Client: The target is bacterial glutaredoxin: MNAKVIVYSTPSCPWCKRAKDYFKTNGIPFKDFDVSKDKAKAEEMVKKSGQMGVPVITIGSQVIVGFDKSKIDNLLGIH

The starting nanobody, numbered sequentially: EVQLLESGGGEVQPGGSLRLSCAASGFTDTKQHSSWYRQAPGKQREWVSTITASGFTFYAESVKGRFTISRDNAKNTLYLQMSSLRAEDTAVYYCARNLNEDDFFHPPHDLVWGQGTLVTVKP

Predicted structure:
């Protein structure tokens, strides 16, 4: 899979940490944007997802609100 | 006991303005991520605007340029200044506050909601 993974997160978000740890444990490269300190990336997240919650995870063109492991596994081909 | 109380709703003509207020009580921290939501009859609740603890403001595309969110931390009060109102802005408006002091929401939901205030934009 060559899908690009982006995580919009904050440092205090427990589910953001779990999502990032999941990607690290599975050897999945990802970009992490701290939306509490980067307004442009926060606006990008809100435009893509229509809401203010974190994490928001994008895999290619797919936008996932929250750490939805089942959907992430399907998109990345993890079994 | 934490509470949010909205006020300032009413009837207005298209193009008019209203200022909504949300008084908060029972919270121990006055710097909080605070939001406005709205729900039109028969529709799902939709996000309108957020002001973060750091003071960043965010708006839904449908209200950008017409609504302004602000707060007065000394009074523990959140505001929504609405201008250029349209019929599609008719809804019950709710304020919401994040209990966990983050700038952004975390699942599971940690929001406290007010009872709502009705805004009616007459045809």
């Amino acid at each position: 899979m060559n899908a690009k993974v982006i995580v919009y997160s904050t440092p205090s978000c427990p589910w953001c940490k779990r999502a990032k740890d999941y990607f690290k444990t599975n050897g999945i490269p990802f970009k992490d944007f701290d939306v509490s300190k980067d307004k442009a990336k926060a606006e990008e997240m809100v435009k893509k997802s229509g809401q203010m919650g974190v994490p928001v995870i994008t895999i290619g063109s797919q936008v996932i609100v929250g750490f939805d492991k089942s959907k992430i596994d399907n998109l990345l081909g993890i079994h | 006991e934490v509470q949010l109380l909205e006020s300032g709703g009413g009837e207005v003509q298209p193009g008019g303005s209203l200022r909504l207020s949300c008084a908060a009580s029972g919270f121990t921290d006055t710097k909080q991520h605070s939001s406005w939501y709205r729900q039109a009859p028969g529709k799902q609740r939709e996000w309108v605007s957020t002001i973060t603890a750091s003071g960043f403001t965010f708006y839904a595309e449908s209200v950008k340029g017409r609504f302004t969110i602000s707060r007065d931390n000394a009074k523990n009060t959140l505001y929504l200044q609405m201008s250029s109102l349209r019929a599609e802005d008719t809804a019950v408006y709710y304020c919401a506050r994040n209990l966990n002091e983050d700038d952004f929401f975390h699942p599971p939901h940690d929001l406290v909601w007010g009872q709502g205030t009705l805004v009616t934009v007459k045809p």

Consultant: All structures and binding effects here are computed predictions, not measurements.

Client: Would Pro107→Ile, in the binder's CDR3, beat the starting design?

Consultant: The start has no reliable pose, so Pro107's contacts are unknown. Probably not; they'd be even in predicted binding, and the pose stays uncertain.

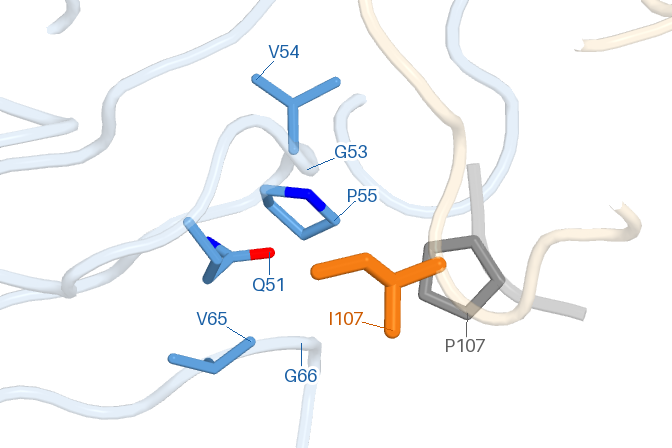
Pro107→Ile, old side chain gray and new orange, with target residues including Val54 in blue. Throughout, dashed lines are the polar contacts of just the one model drawn; only those that persist from model to model count as bonds in the text.

Client: Tell me what Pro107→Ala does to affinity.

Consultant: Leaves it about unchanged, by prediction. A smaller nonpolar side chain doesn't settle the pose either.

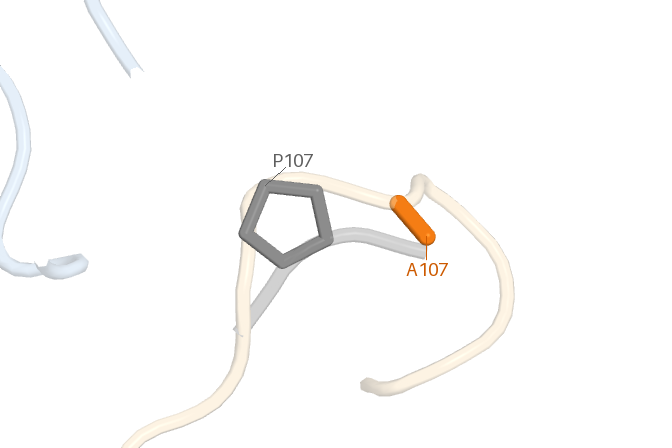
Pro107→Ala, with the old binder overlaid on the new pose.

Client: I'm thinking about His33→Arg/Thr57→Leu, in CDR1 and CDR2. Worth it?

Consultant: Not for binding; no change is expected. Neither new residue holds a target contact, and the start remains the current lead.

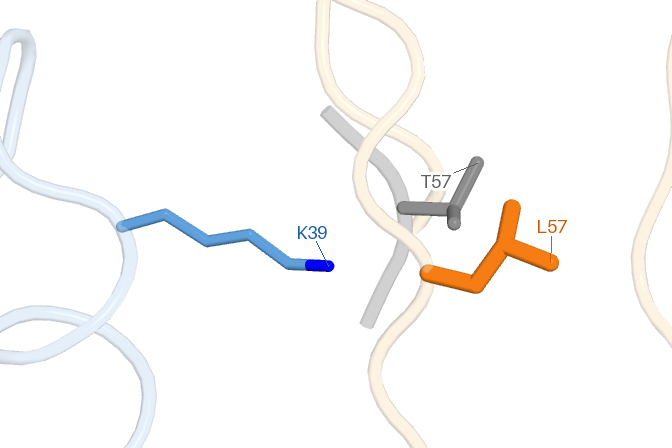
Thr57→Leu beside target Lys39.

Client: If Phe105→Leu/Pro107→Gln were built, both in CDR3, would it beat the current lead?

Consultant: Most likely, yes, by a large predicted margin, so it takes over. Leu105 rests against target Met52 and pairs backbones with Met52 and Val54. Gln107 hydrogen-bonds to target Gln51 and the Val54 backbone, and lies against Gly53, Val54, Val65 and Gly66. This strand-like pairing probably anchors the loop, though neither substitution can be credited alone.

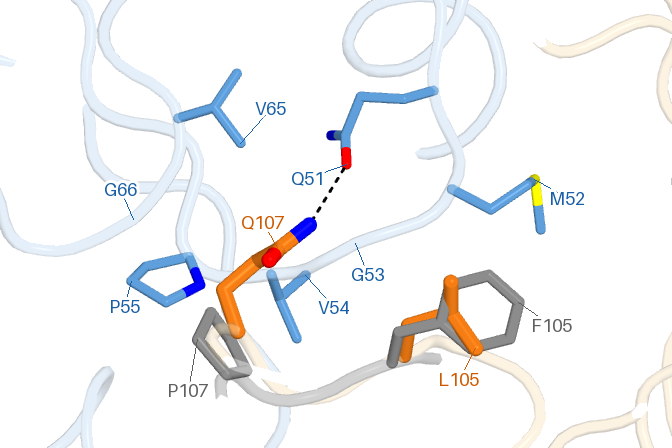
Phe105→Leu/Pro107→Gln with target Gln51, Met52 and Val54.

Client: What does Phe104→Gly/Gln107→Leu do to affinity?

Consultant: Gln107 has those contacts, while CDR3's Phe104 sits among target Thr10, Val35, Ala42, Met45, Met52 and Val54. Predicted affinity falls. The pose shifts, with Gly104's backbone bonding to target Ser12 and Leu107 touching only Gly53. New bonds from binder Asp103 to target Ser12 apparently can't replace the lost ring and amide.

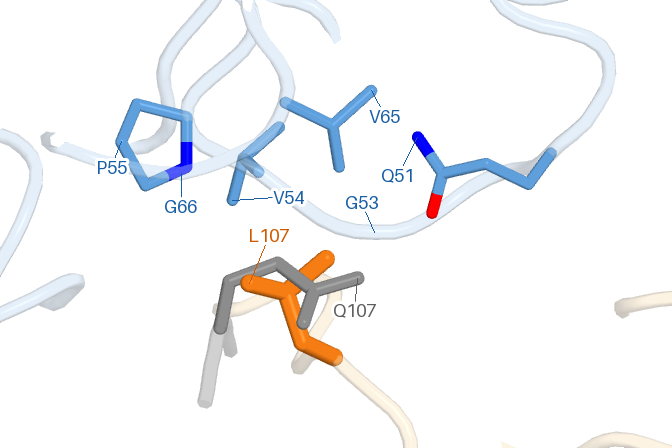
Gln107→Leu near target Gln51, Gly53 and Val54.

Client: Is Phe104→Met worth it, in that same mostly hydrophobic pocket?

Consultant: Probably not; binding is predicted to fall. Methionine reaches only target Thr10, Val35 and Met52, and binder Leu105 loses its hold on Met52. A flexible chain seems to fill the pocket less well than the ring.

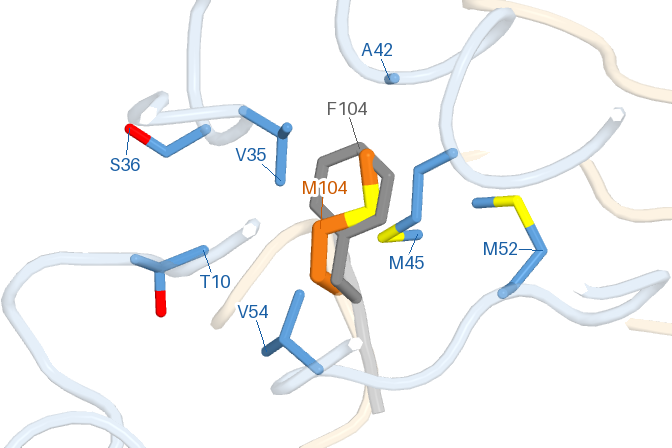
Phe104→Met among target Thr10, Val35 and Met52.

Client: Would Phe56→Glu/Phe58→Asp, in CDR2, beat the current lead?

Consultant: Phe56 leans on target Lys39, and Phe58 on Ala42, Glu43, Val46 and Met52. Probably not; it's predicted to fall far short, with no reliable pose. Carboxylates likely make poor cover for this partly nonpolar helix face, especially beside target Glu43.

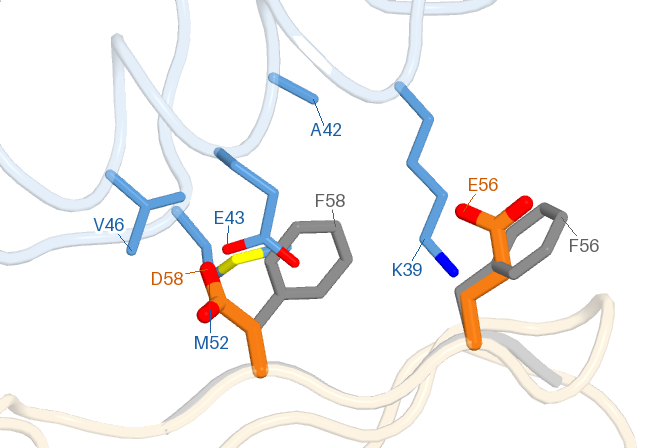
Phe56→Glu/Phe58→Asp overlaid on the earlier pose, near target Lys39, Glu43 and Val46.

Client: Tell me what His109→Glu does to affinity.

Consultant: His109, in CDR3, has no stable target contact. The substitution raises predicted affinity, making this candidate the current lead. Glu109 finds no partner either, and some contacts vanish, including binder Gln107's bond to target Gln51 and binder Leu105's packing against Met52. The contacts don't explain the gain.

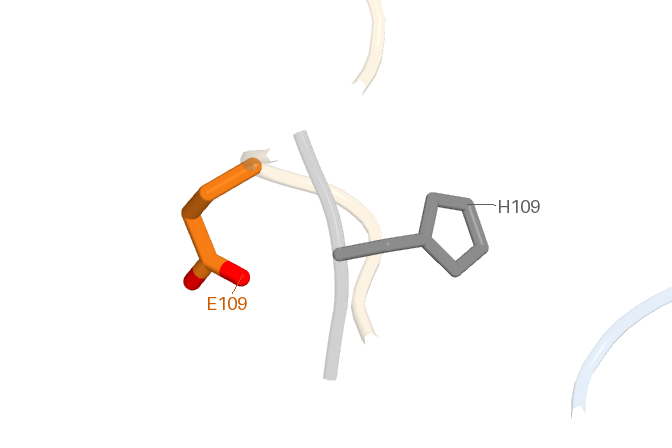
His109→Glu, with no target residue nearby.

Client: I'm thinking about Leu105→Ser. Worth it?

Consultant: Leu105 now just pairs backbones with target Met52 and Val54. Probably not; binding is predicted to fall sharply. Serine loses that pairing, and binder His106 moves from target Ser12 and Cys13 to Met52. Leucine may help keep the loop in register.

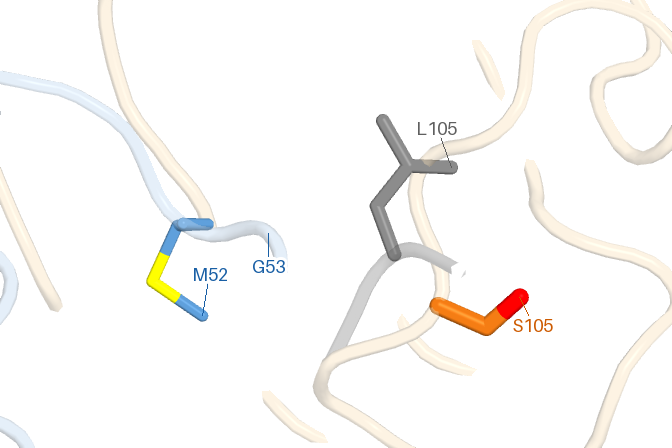
Leu105→Ser beside target Met52 and Gly53.

Client: Would a Phe104→Trp candidate beat the current lead?

Consultant: Phe104 still occupies the pocket around target Val35 and Met45. Probably not; it falls short in the predictions. Tryptophan keeps the same partners and adds target Val46, so lost contacts aren't the cause. The larger ring may crowd the site.

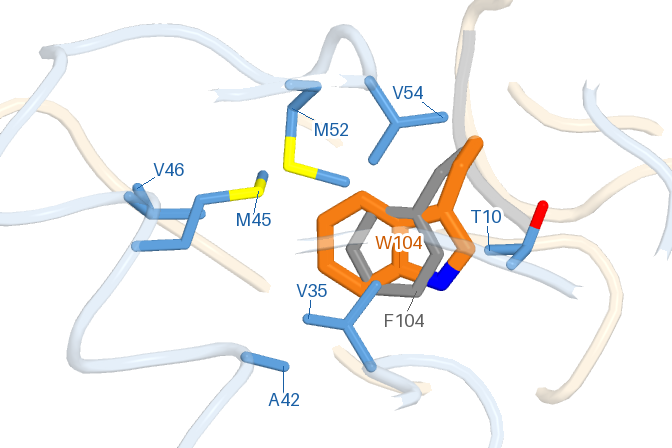
Phe104→Trp among target Val35, Met45 and Val46.

Client: What does Leu105→Ala do to affinity, at that backbone-pairing position?

Consultant: Lowers it greatly, as modelled. Alanine keeps the bond to target Val54 but loses the one to Met52. As with serine, a small side chain may support the loop's shape poorly.

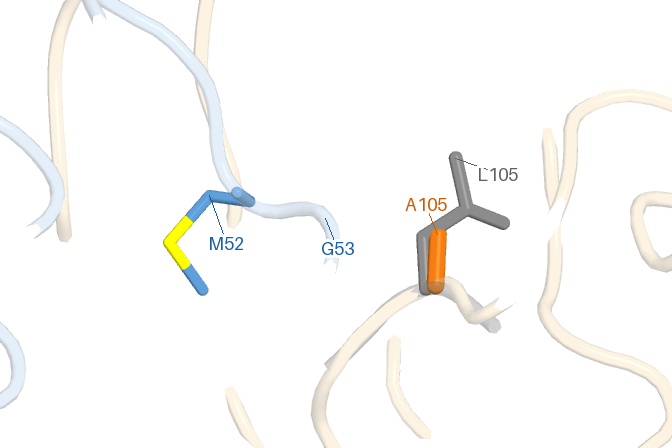
Leu105→Ala beside target Met52 and Gly53.

Client: Is Thr50→Leu/Phe104→Ser worth it?

Consultant: Thr50, in CDR2, touches target Met52, which also lines Phe104's pocket. Probably not; a steep drop in binding is predicted, and no dependable pose remains. Emptying the pocket is a plausible cause, though Leu50 may contribute.

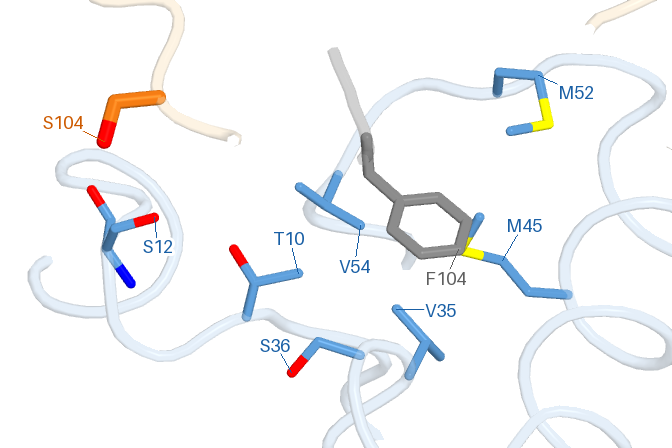
Phe104→Ser overlaid on the earlier pose, near target Val35, Met45 and Met52.

Client: Would Phe58→Leu/Leu105→Phe beat the current lead?

Consultant: Phe58 covers target Ala42, Glu43, Val46 and Met52, and Leu105 supplies the backbone pairing. Probably not; predicted binding is far weaker. Leu58 loses Val46, while Phe105 keeps the pairing and presses on target Met52 and Gly53. Binder His33 and Trp47 lose target Met52 and Gln51, respectively. The new ring may displace its neighbours, but this candidate can't separate the substitutions.

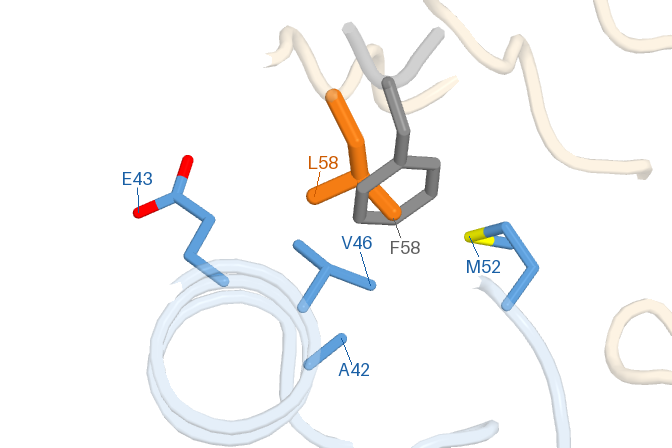
Phe58→Leu near target Ala42, Glu43, Val46 and Met52.

Client: Tell me what His106→Ser does to affinity.

Consultant: His106, in CDR3, lies against target Ser12, Cys13 and Pro14. The substitution lowers predicted affinity. Serine retains only Cys13, probably being too short to span that stretch.

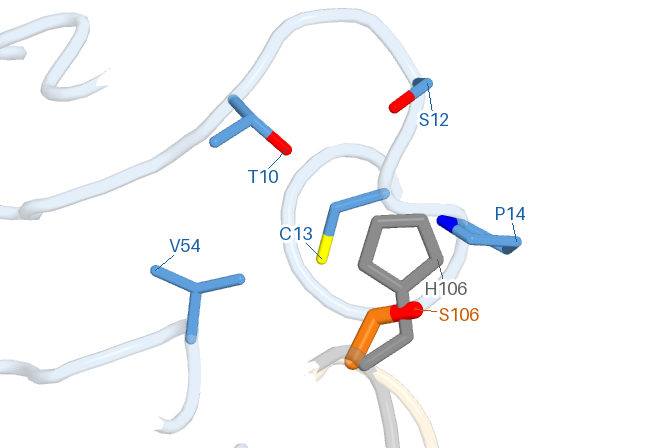
His106→Ser beside target Ser12, Cys13 and Pro14.

Client: I'm thinking about Phe58→Leu/Pro108→Gly. Worth it?

Consultant: Phe58 covers the target helix and Met52; CDR3's Pro108 has no lasting contact. Probably, yes. A gain in binding is predicted, and this becomes the current lead. Leu58 again loses target Val46, and Gly108 has no partner. However, binder His106 gains a hydrogen bond to target Ser12, and binder Gln107 meets target Trp15 and pairs backbones with Val54. Glycine may let the loop settle closer. Leu58 is tolerated here, which casts suspicion on Phe105 in the earlier pair.

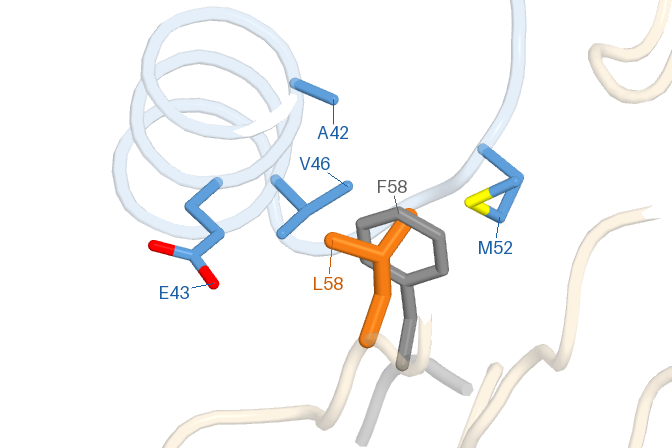
Phe58→Leu with target Ala42, Glu43, Val46 and Met52.

Client: Would Ser54→Asp, in CDR2, beat the current lead?

Consultant: Ser54 has no regular target partner. Probably not; they'd be even in predicted binding, so serine stays. Aspartate forms a salt bridge with target Lys39, but the cost of shedding water may cancel the benefit.

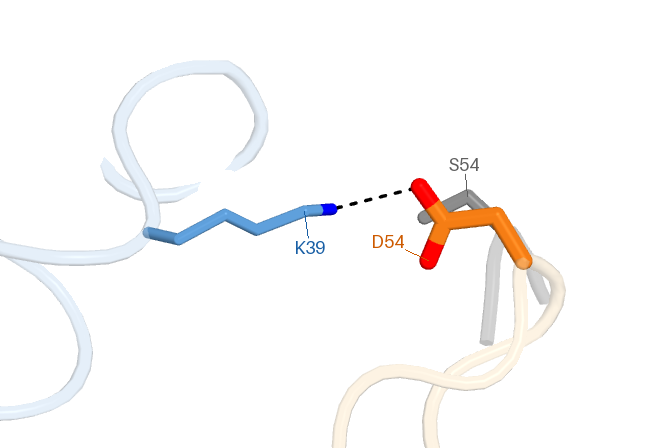
Ser54→Asp beside target Lys39.

Client: What does Ala53→Ser do to affinity?

Consultant: Ala53, also in CDR2, holds no target contact. Predicted affinity stays about level, so alanine remains. Serine finds no partner, and an added contact between binder Phe104 and target Ser36 seems to matter little.

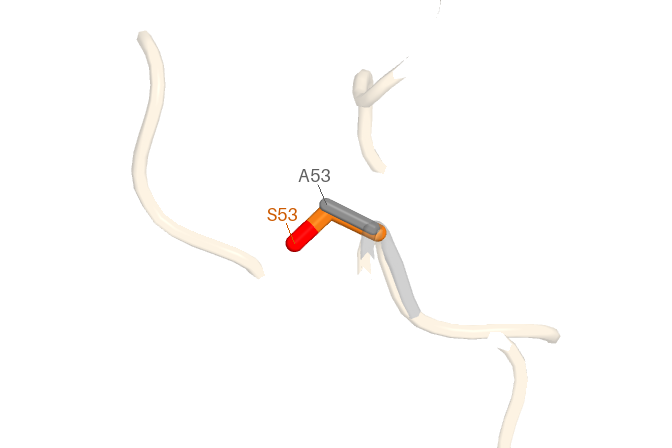
Ala53→Ser, with no target residue nearby.

Client: Is His33→Ser/Asn100→Gly, in CDR1 and CDR3, worth it?

Consultant: Neither residue consistently touches the target in the current lead. Probably, yes. Binding is predicted to improve, so both substitutions are kept. The new residues make no stable contact either, though binder Phe56 now reaches target Glu43. Smaller residues may ease the loops into place, but the contacts explain little.

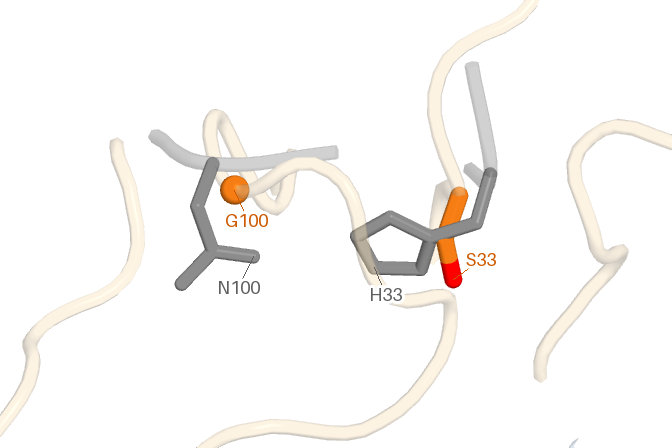
His33→Ser/Asn100→Gly, with no target residue nearby.

Client: Which candidate is best overall?

Consultant: That last one, predicted to bind far better than the start. It carries His33→Ser/Phe58→Leu/Asn100→Gly/Phe105→Leu/Pro107→Gln/Pro108→Gly/His109→Glu.

Its sequence: EVQLLESGGGEVQPGGSLRLSCAASGFTDTKQSSSWYRQAPGKQREWVSTITASGFTLYAESVKGRFTISRDNAKNTLYLQMSSLRAEDTAVYYCARNLGEDDFLHQGEDLVWGQGTLVTVKP

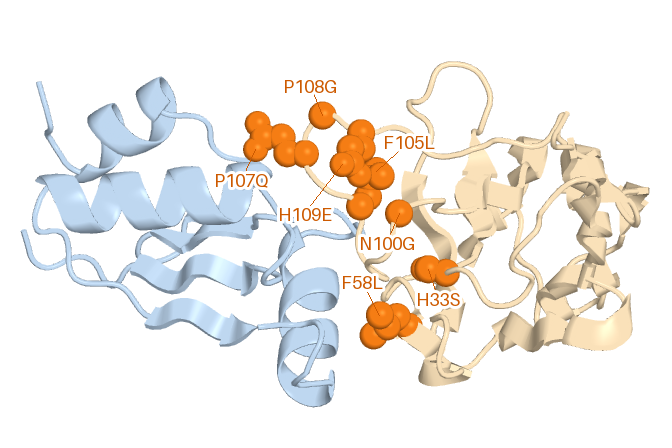
The final complex, target pale blue and binder pale orange, with substituted side chains as orange spheres.

Client: So what does this target want from a binder?

Consultant: The predictions favor a CDR3 that pairs backbones with target Met52 and Val54, using Leu105 and Gln107. They favor phenylalanine at binder position 104 for the hydrophobic pocket, over methionine or tryptophan. Polar binder residues handle the edge: Asp102 bonds to target Thr10 and Ser12, and His106 lies along Ser12 and Cys13.

Alongside, they favor hydrophobic cover for the target helix and Met52, from binder Phe56, Leu58 and framework Trp47. Binder Glu109 and the small residues at 33, 100 and 108 accompany gains without stable contacts, although the small ones only appear in paired substitutions.

The predictions argue against shrinking binder residues 104, 105 or 106, against making 56 and 58 both acidic, and probably against a ring at 105. An extra contact, even a salt bridge, doesn't guarantee better predicted binding.